# Substitutions in a minibinder against diadenosine tetraphosphate hydrolase

The binder covers a surface near the C-terminus of diadenosine tetraphosphate hydrolase from Bacteroidota. Helices there present leucine, isoleucine and phenylalanine side chains among polar and charged ones, bordered by loops and both ends of the target chain.

Target sequence: MITKFDTIEQLANGSPRQRHAYHTLQQHQIMEILTPFDPILAGTVPINIDIESSDLDIICAYQNGRDFQEYLKLHFSGFHQFQLKERFVHNESSVIANFVINDWPIEIFGQIKPSRTQAAVIHMYVEYNLLSIHGEQFRQHIIQLKKQGLKTEPAFAQALGIKGDPYLELLKLYPA

Starting binder, 64 residues: MFFKKKELGKLFRKLFLWNVEEFGFSSPESLEKQAERYIEVLGDPEVKKEIEKGFEEAVKILKQ

Predicted starting complex, target first:
């Protein structure tokens, strides 16, 4: 299992945007506050393929959705543009909080299942492995596709010639 | 598409072997399942050929 993303410490020595994200999260102790819920920062920033419009996606695991919602309200409702909602997909509830700090859109996404089993984290692991195996030209190609308007998983699918639903097909590349 | 098909096959073979080393698959059966998933993603004869080579390499590693 990849352990590189268990903390955000690697961002402190990364690109200017990675360092800014690190300091933003540290200044408000966001990851520390979320410790009871096994938080993982996922998405494009940790794997250095973010663009100017990219957000910070924090994946959490909870035991009780109502308790998690109350916890999020308690700690984050004072931030700019705070919104909290519950969604129900495939017989699973998810709890989603959105707010803004230092012009970073932040999303906290929680489900009952362990954070490492959630799709966003698995996508990040697969994408990280692909980026690690290929050179800088591949990374820049992904970034260019995203600047043209593609979302991340569609960009990887296009670059690799993957047909079908990118969000499902990329999951197949993660060890079963 | 960024890669030519022959290059894609080799790239997916490298990814397959990378995951074997990272996750330490415990059996030839689990390796075969993973290889089938990779082949399913692209469905290209060149990719299939390269993944089958990766599977054979991974099985030899398990037996050592």
């Amino acid at each position: 299992m990849i352990t590189k993303f268990d903390t955000i410490e690697q961002l402190a020595n990364g690109s200017p945007r990675q360092r800014h994200a690190y300091h933003t999260l540290q200044q408000h102790q966001i990851m520390e506050i979320l410790t009871p819920f096994d938080p993982i920062l996922a998405g494009t920033v940790p794997i250095n393929i973010d663009i100017e419009s990219s957000d910070l996606d924090i994946i959490c695991a909870y035991q009780n959705g109502r308790d998690f919602q109350e916890y999020l309200k308690l700690h984050f409702s004072g931030f700019h543009q705070f919104q909290l909602k519950e969604r129900f997909v495939h017989n699973e509830s998810s709890v989603i909080a959105n707010f803004v700090i230092n012009d970073w859109p932040i999303e906290i996404f929680g489900q009952i299942k362990p954070s490492r089993t959630q799709a966003a984290v698995i996508h990040m692991y697969v994408e990280y492995n692909l980026l690690s195996i290929h050179g800088e030209q591949f990374r820049q190609h992904i970034i260019q596709l995203k600047k043209q308007g593609l979302k991340t998983e569609p960009a990887f699918a296009q670059a690799l010639g993957i047909k079908g639903d990118p969000y499902l097909e990329l999951l197949k590349l993660y060890p079963a | 598409m960024f890669f030519k098909k022959k290059e894609l096959g080799k790239l997916f073979r490298k990814l397959f072997l990378w995951n074997v080393e990272e996750f330490g698959f415990s059996s030839p059966e689990s390796l075969e399942k993973q290889a089938e998933r990779y082949i399913e993603v692209l469905g290209d004869p060149e990719v299939k050929k390269e993944i089958e080579k990766g599977f054979e390499e991974a099985v030899k590693i398990l037996k050592q």

All structures and binding outcomes here are computed predictions, not measurements. Each round makes substitutions in the reference, the best binder so far, and compares the result with it.

## Round 1: F12H

How does predicted affinity change with F12H? It falls.

Binder F12, in helix 1, packs against target L160 and L173. Histidine keeps no steady contact, and binder L15 and W18 also lose their packing on target N129. A polar ring probably suits this leucine-lined patch poorly. The starting binder remains the reference.

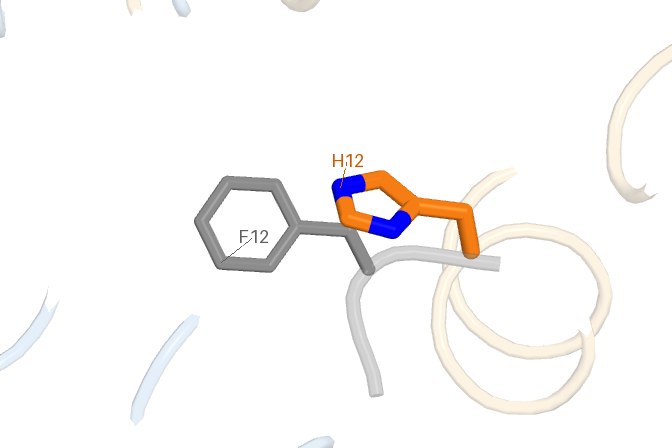
F12H, with the old binder laid onto the new pose and no target residue near enough to draw; close-ups show old side chains in gray, new ones in orange and target residues in blue. The close-ups each come from a single predicted structure, whose polar contacts are dashed; some don't hold up in repeat predictions, and the text doesn't count them.

## Round 2: N19L/R37Y

Is N19L/R37Y bad news for binding? Yes, predicted binding is far worse.

Binder N19, in helix 1, hydrogen-bonds to target N129 and the backbone of L173, while binder R37, in helix 2, bonds to the backbone of target K172. Leucine has no side-chain group for such bonds, and tyrosine lacks arginine's flexible reach. Either could matter, but the variant cannot be placed reliably on the target, so its contacts are unknown. Both substitutions are dropped.

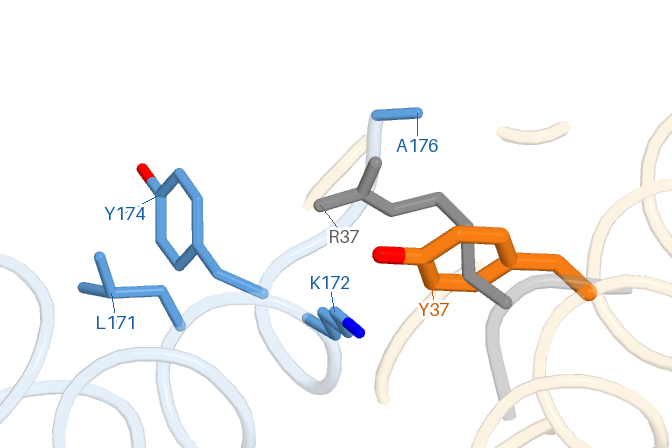
R37Y with target L171, K172, Y174 and A176.

## Round 3: R37L/V41I

Could R37L/V41I cost the binder some of its grip? Yes, the modelled grip loosens greatly.

Both positions lie in helix 2. Leucine removes the group that bonds binder R37 to the target backbone, and isoleucine adds bulk where binder V41 meets target I162, K172 and L173. Again no trustworthy pose emerges, and the two effects cannot be separated. The reference stays.

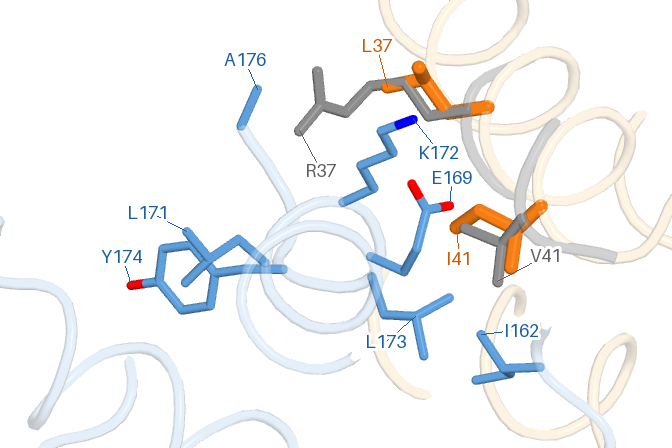
V41I and R37L with target I162, E169, K172, L173 and their neighbors.

## Round 4: L11Y/K14S/F23M

Does L11Y/K14S/F23M improve or worsen binding? It worsens predicted binding.

Along helix 1, binder Y11 reaches further than leucine did, packing on target L130, I133, H134 and L160 and bonding to the L130 backbone. However, S14 only grazes target I133, where lysine packed, and M23 trades phenylalanine's contacts with target M1, Y174 and P175 for I2. Those losses may outweigh the gain, or tyrosine may itself fit poorly. None is kept.

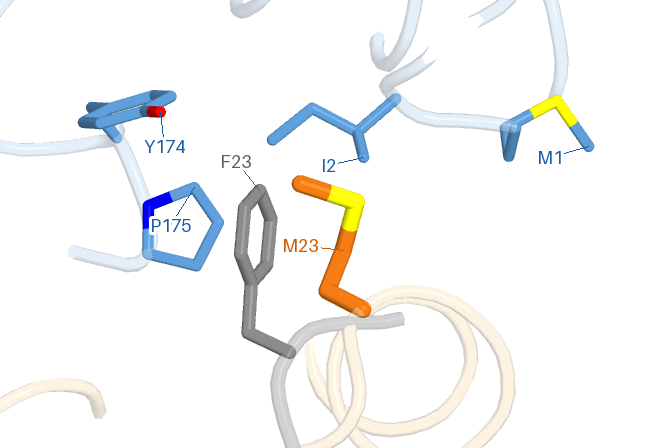
F23M with target M1, I2, Y174 and P175.

## Round 5: F3I/F23M/F25L

What outcome would you anticipate from F3I/F23M/F25L? A decline in predicted binding.

Binder F3, in the N-terminal loop, spans target H134, F138 and L160, whereas isoleucine reaches only H134. Binder M23 keeps target Y174 and P175 this time, and L25 still packs on P175. Losing the broad ring at position 3 is a plausible cause, though it is not tested alone. The reference is unchanged.

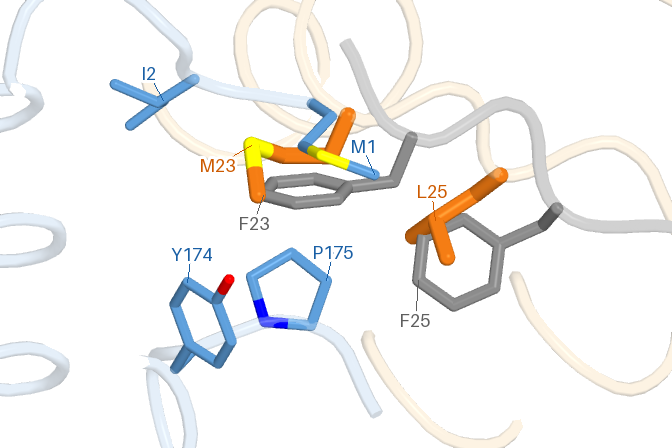
F23M and F25L with target M1, I2, Y174 and P175.

## Round 6: W18K

Is W18K bad news for binding? No, predicted binding rises.

Binder W18, in helix 1, hydrogen-bonds to target N129 and packs on N129, S132 and I133. Lysine retains only the packing on N129 and I133, while binder L11 gains target L130. A flexible chain with a charged tip may suit this partly polar edge, but the contacts do not clearly explain the gain. W18K enters the reference.

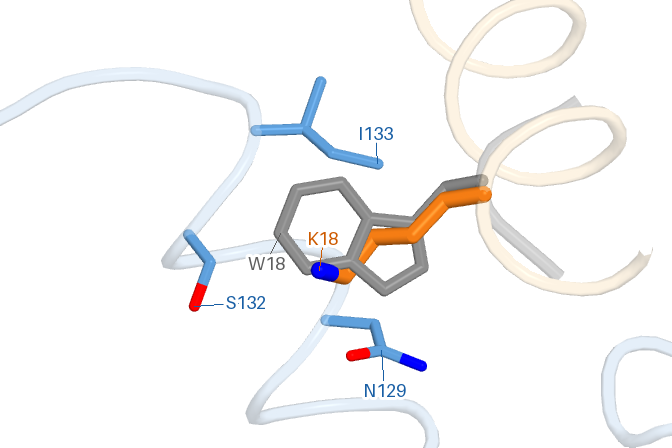
W18K with target N129, S132 and I133.

## Round 7: K14Y/E22L

What happens to predicted affinity with K14Y/E22L? It falls sharply.

In helix 1, binder Y14 packs on target I133 just as lysine did. Binder E22 has a backbone-to-backbone hydrogen bond with target M1, but L22 merely brushes target M1 and N129. Binder L11, K18 and R37 also lose contacts. Since leucine has the same backbone groups as glutamate, the lost bond suggests a shift in how the binder sits. Both substitutions are discarded.

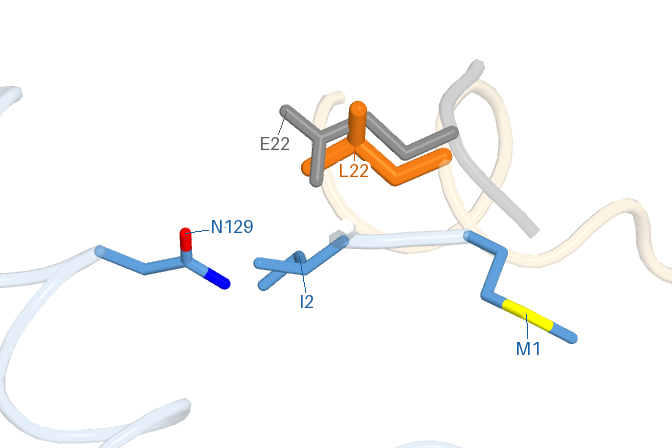
E22L with target M1, I2 and N129.

## Round 8: E40T

Is E40T bad news for the binder? No, predicted binding is about the same.

Binder E40, in helix 2, forms a salt bridge with target K172. The shorter, uncharged threonine hardly reaches target K172 or E169. The bridge therefore seems to contribute little, as is common when water competes for the charges. The reference keeps E40.

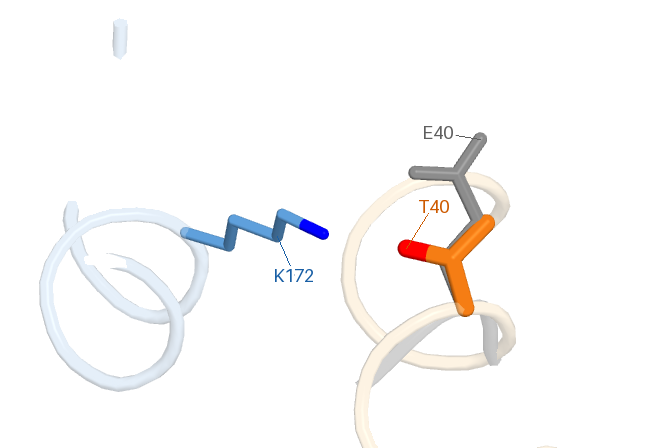
E40T with target K172.

## Round 9: F12M/Q34L

Could F12M/Q34L weaken the binder's hold? No, the predicted hold tightens.

Binder M12 keeps phenylalanine's packing on target L130 and L173, though not L160. Unlike histidine, it keeps the position nonpolar. In helix 2, L34 gives up glutamine's bond to the target K172 backbone and lightly touches L173, Y174 and P175. Meanwhile, binder R37 gains bonds to the backbone of target Y174 and P175 and loses its bond to L171. This rearrangement may help, but neither substitution can claim the credit alone. Both are carried forward.

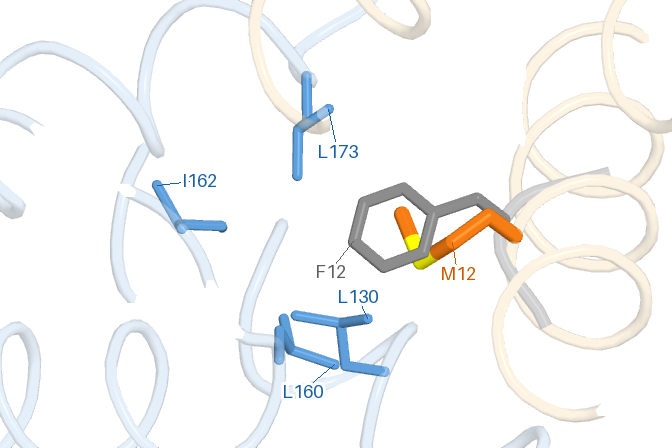
F12M with target L130, L160, I162 and L173.

## Round 10: K18Q/V41I

Does K18Q/V41I help or harm binding? It harms predicted binding severely.

Binder K18 has only glancing contacts in the current reference, and Q18 adds a hydrogen bond to target N129. Binder I41 keeps target I162, K172 and L173 but loses E169. Further away, binder M1, F2 and F3 lose packing on target G161, A159 and F138, respectively. Isoleucine's extra bulk may displace the binder, which would also fit round 3, although V41I has a partner both times. The reference stands.

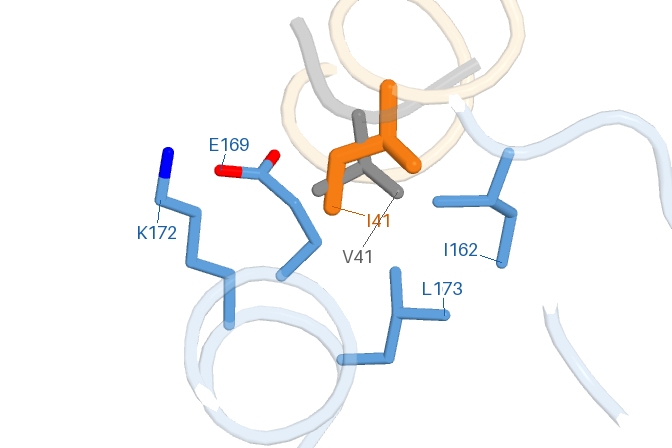
V41I with target I162, E169, K172 and L173.

## Round 11: K18F/L42I

What would you expect from K18F/L42I? Essentially no change in predicted binding.

Binder F18 packs on target N129 and I133, which lysine only skims. In the loop after helix 2, I42 meets target I162 as leucine did, while binder M12 loses target L130. Added packing at position 18 brings no net gain here, and the benefit of W18K seems not to reflect a general dislike of rings. Neither substitution is adopted.

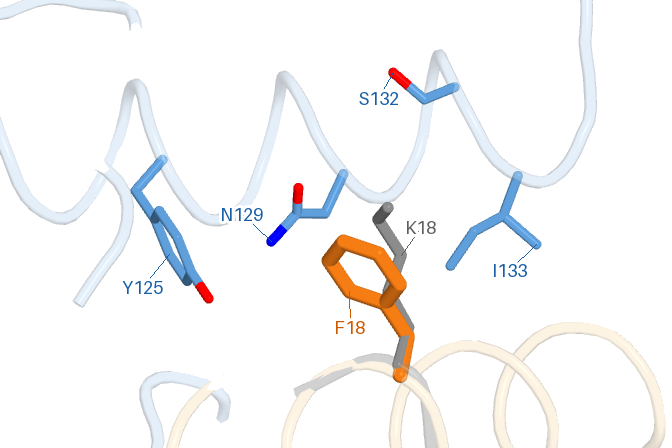
K18F with target Y125, N129, S132 and I133.

## Round 12: F25L/I39L

Does F25L/I39L spell trouble for binding? No, predicted binding improves.

Binder F25, in the loop between helices 1 and 2, packs on target P175, but leucine makes no lasting contact. Position 39 has none before or after. Binder E22 regains its backbone bond with target M1, while F23 loses target Y125 and L42 loses target I162. These contacts do not explain the gain, though leucine's preference for helices might help at position 39. Both join the reference, including F25L, which was part of a losing combination in round 5.

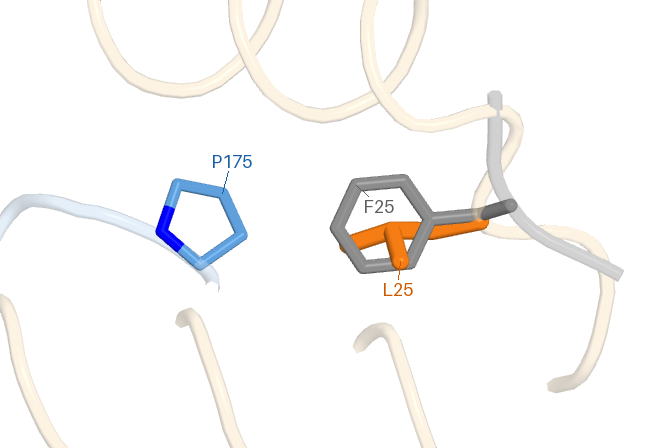
F25L with target P175.

## Round 13: M1S/K10E/E36K

How does predicted affinity respond to M1S/K10E/E36K? It rises.

Binder M1 packs on target L160 and G161, and serine gives this up. The charge reversals at positions 10 and 36, in helices 1 and 2, involve no steady target contact. Binder F3 gains packing on target A159 as F2 loses its backbone bond to it. The gain may come from a resettled N-terminal loop or altered charges within the binder, but the contacts leave this open. All three are carried forward.

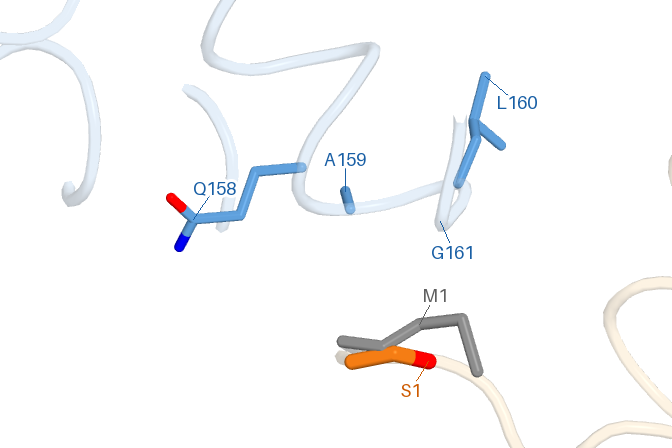
M1S with target Q158, A159, L160 and G161.

## Round 14: V41A

Could V41A cost the binder some grip? No, the predicted grip stays about as before.

Binder V41 packs on target I162, E169, K172 and L173, and alanine keeps only K172. However, binder L42 now reaches target I162, and R37 gains bonds to the backbone of target L171 and K172. Neighbors appear to compensate for the smaller side chain. The reference retains V41.

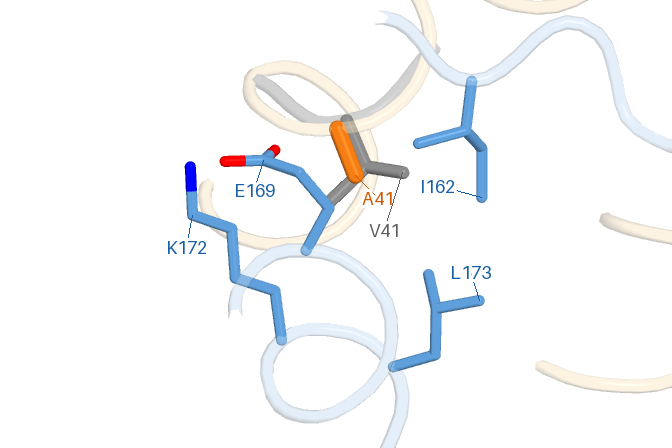
V41A with target I162, E169, K172 and L173.

## Round 15: F2T

Does F2T improve or worsen binding? It worsens predicted binding.

Binder F2, in the N-terminal loop, lies against target Q137, F138 and H141. Threonine holds none of these contacts, and binder F3 loses target A159. A small polar side chain probably cannot replace the broad ring against these aromatic neighbors. F2 stays.

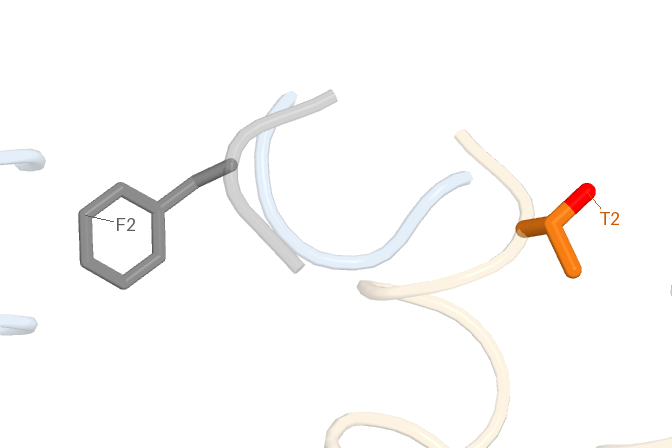
F2T, with the old binder laid onto the new pose and no target residue near enough to draw.

## Round 16: S1M/V41N

What outcome would you anticipate from S1M/V41N? A large decline in predicted binding.

Binder M1 recovers its packing on target L160 and G161. Binder N41 hydrogen-bonds to target E169 but loses I162, K172 and L173. Alanine sheds much of that packing without harm, so the likelier problem is a polar amide beside nonpolar side chains. Restoring methionine also undoes part of round 13 and may contribute. Both are rejected.

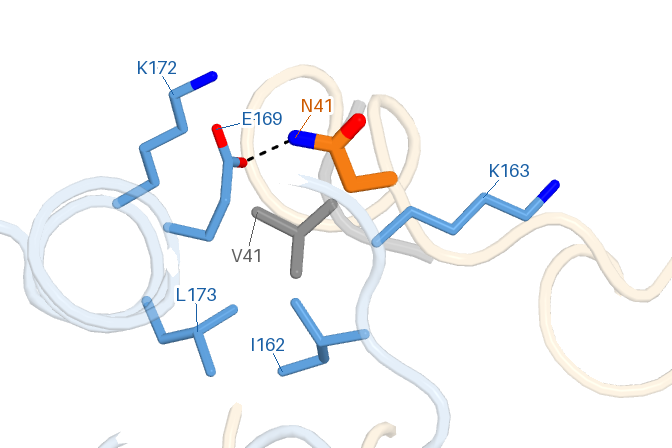
V41N with target I162, K163, E169, K172 and L173.

## Round 17: N19S/F23Q

Is N19S/F23Q bad news for binding? No, the prediction is roughly neutral.

Binder S19 preserves asparagine's hydrogen bond to the target L173 backbone and packs on Y174 instead of P175. Binder Q23 keeps target Y174 but loses P175, and binder E22 gains a hydrogen bond and packing with target Y174. The preserved bond and new contacts may offset the missing ring. The reference is unchanged.

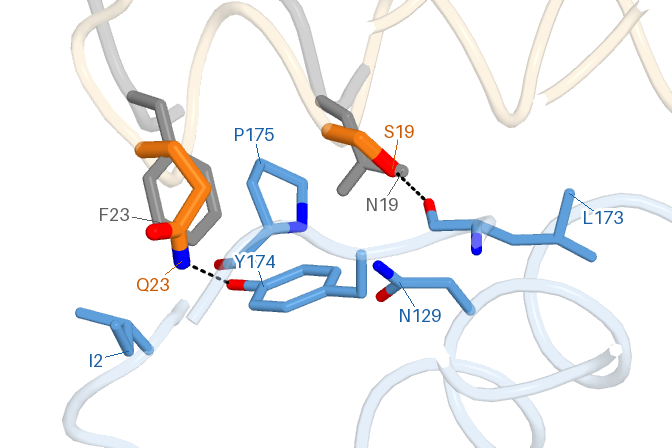
F23Q and N19S with target I2, N129, L173, Y174 and P175.

## The resulting binder

The best design is the reference from round 13, carrying M1S/K10E/F12M/W18K/F25L/Q34L/E36K/I39L. It is predicted to bind far better than the start, with a confidently modelled interface.

Final sequence: SFFKKKELGELMRKLFLKNVEEFGLSSPESLEKLAKRYLEVLGDPEVKKEIEKGFEEAVKILKQ

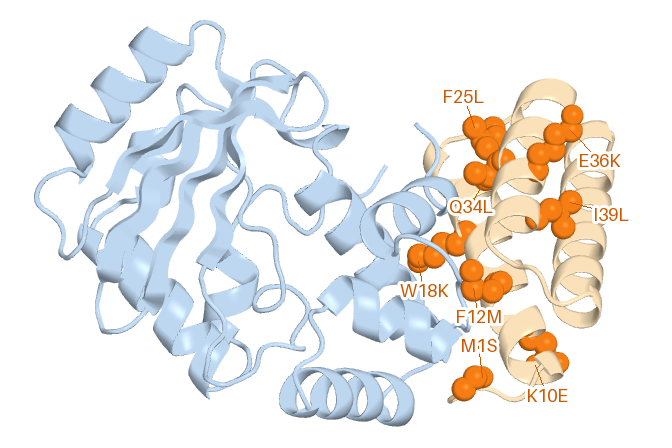
The whole final complex, with the target in pale blue, the binder in pale orange and side chains that differ from the start as orange spheres.

## What this target wants

The predictions favor aromatic rings at binder positions 2 and 3, covering target H134, Q137, F138 and H141, with firmer evidence for position 2. Nonpolar binder L8, L11, M12 and L15 cover target L130, I133, L160 and L173. At the edge of this patch, position 18 does better with lysine than tryptophan.

Near the target's C-terminus, the favored designs hydrogen-bond to its backbone through a small polar residue at binder position 19, along with R37 and Y38, though Y38 is never varied. Position 41 suits a small nonpolar side chain, valine or alanine. The salt bridge from binder E40 appears dispensable.

The predictions argue against histidine at binder position 12 and threonine at position 2. Less certainly, because these come in combinations, they disfavor isoleucine or asparagine at 41, leucine at 19, replacing R37, methionine at 23 and the pair K14Y/E22L. An added hydrogen bond or extra packing does not by itself ensure better predicted binding.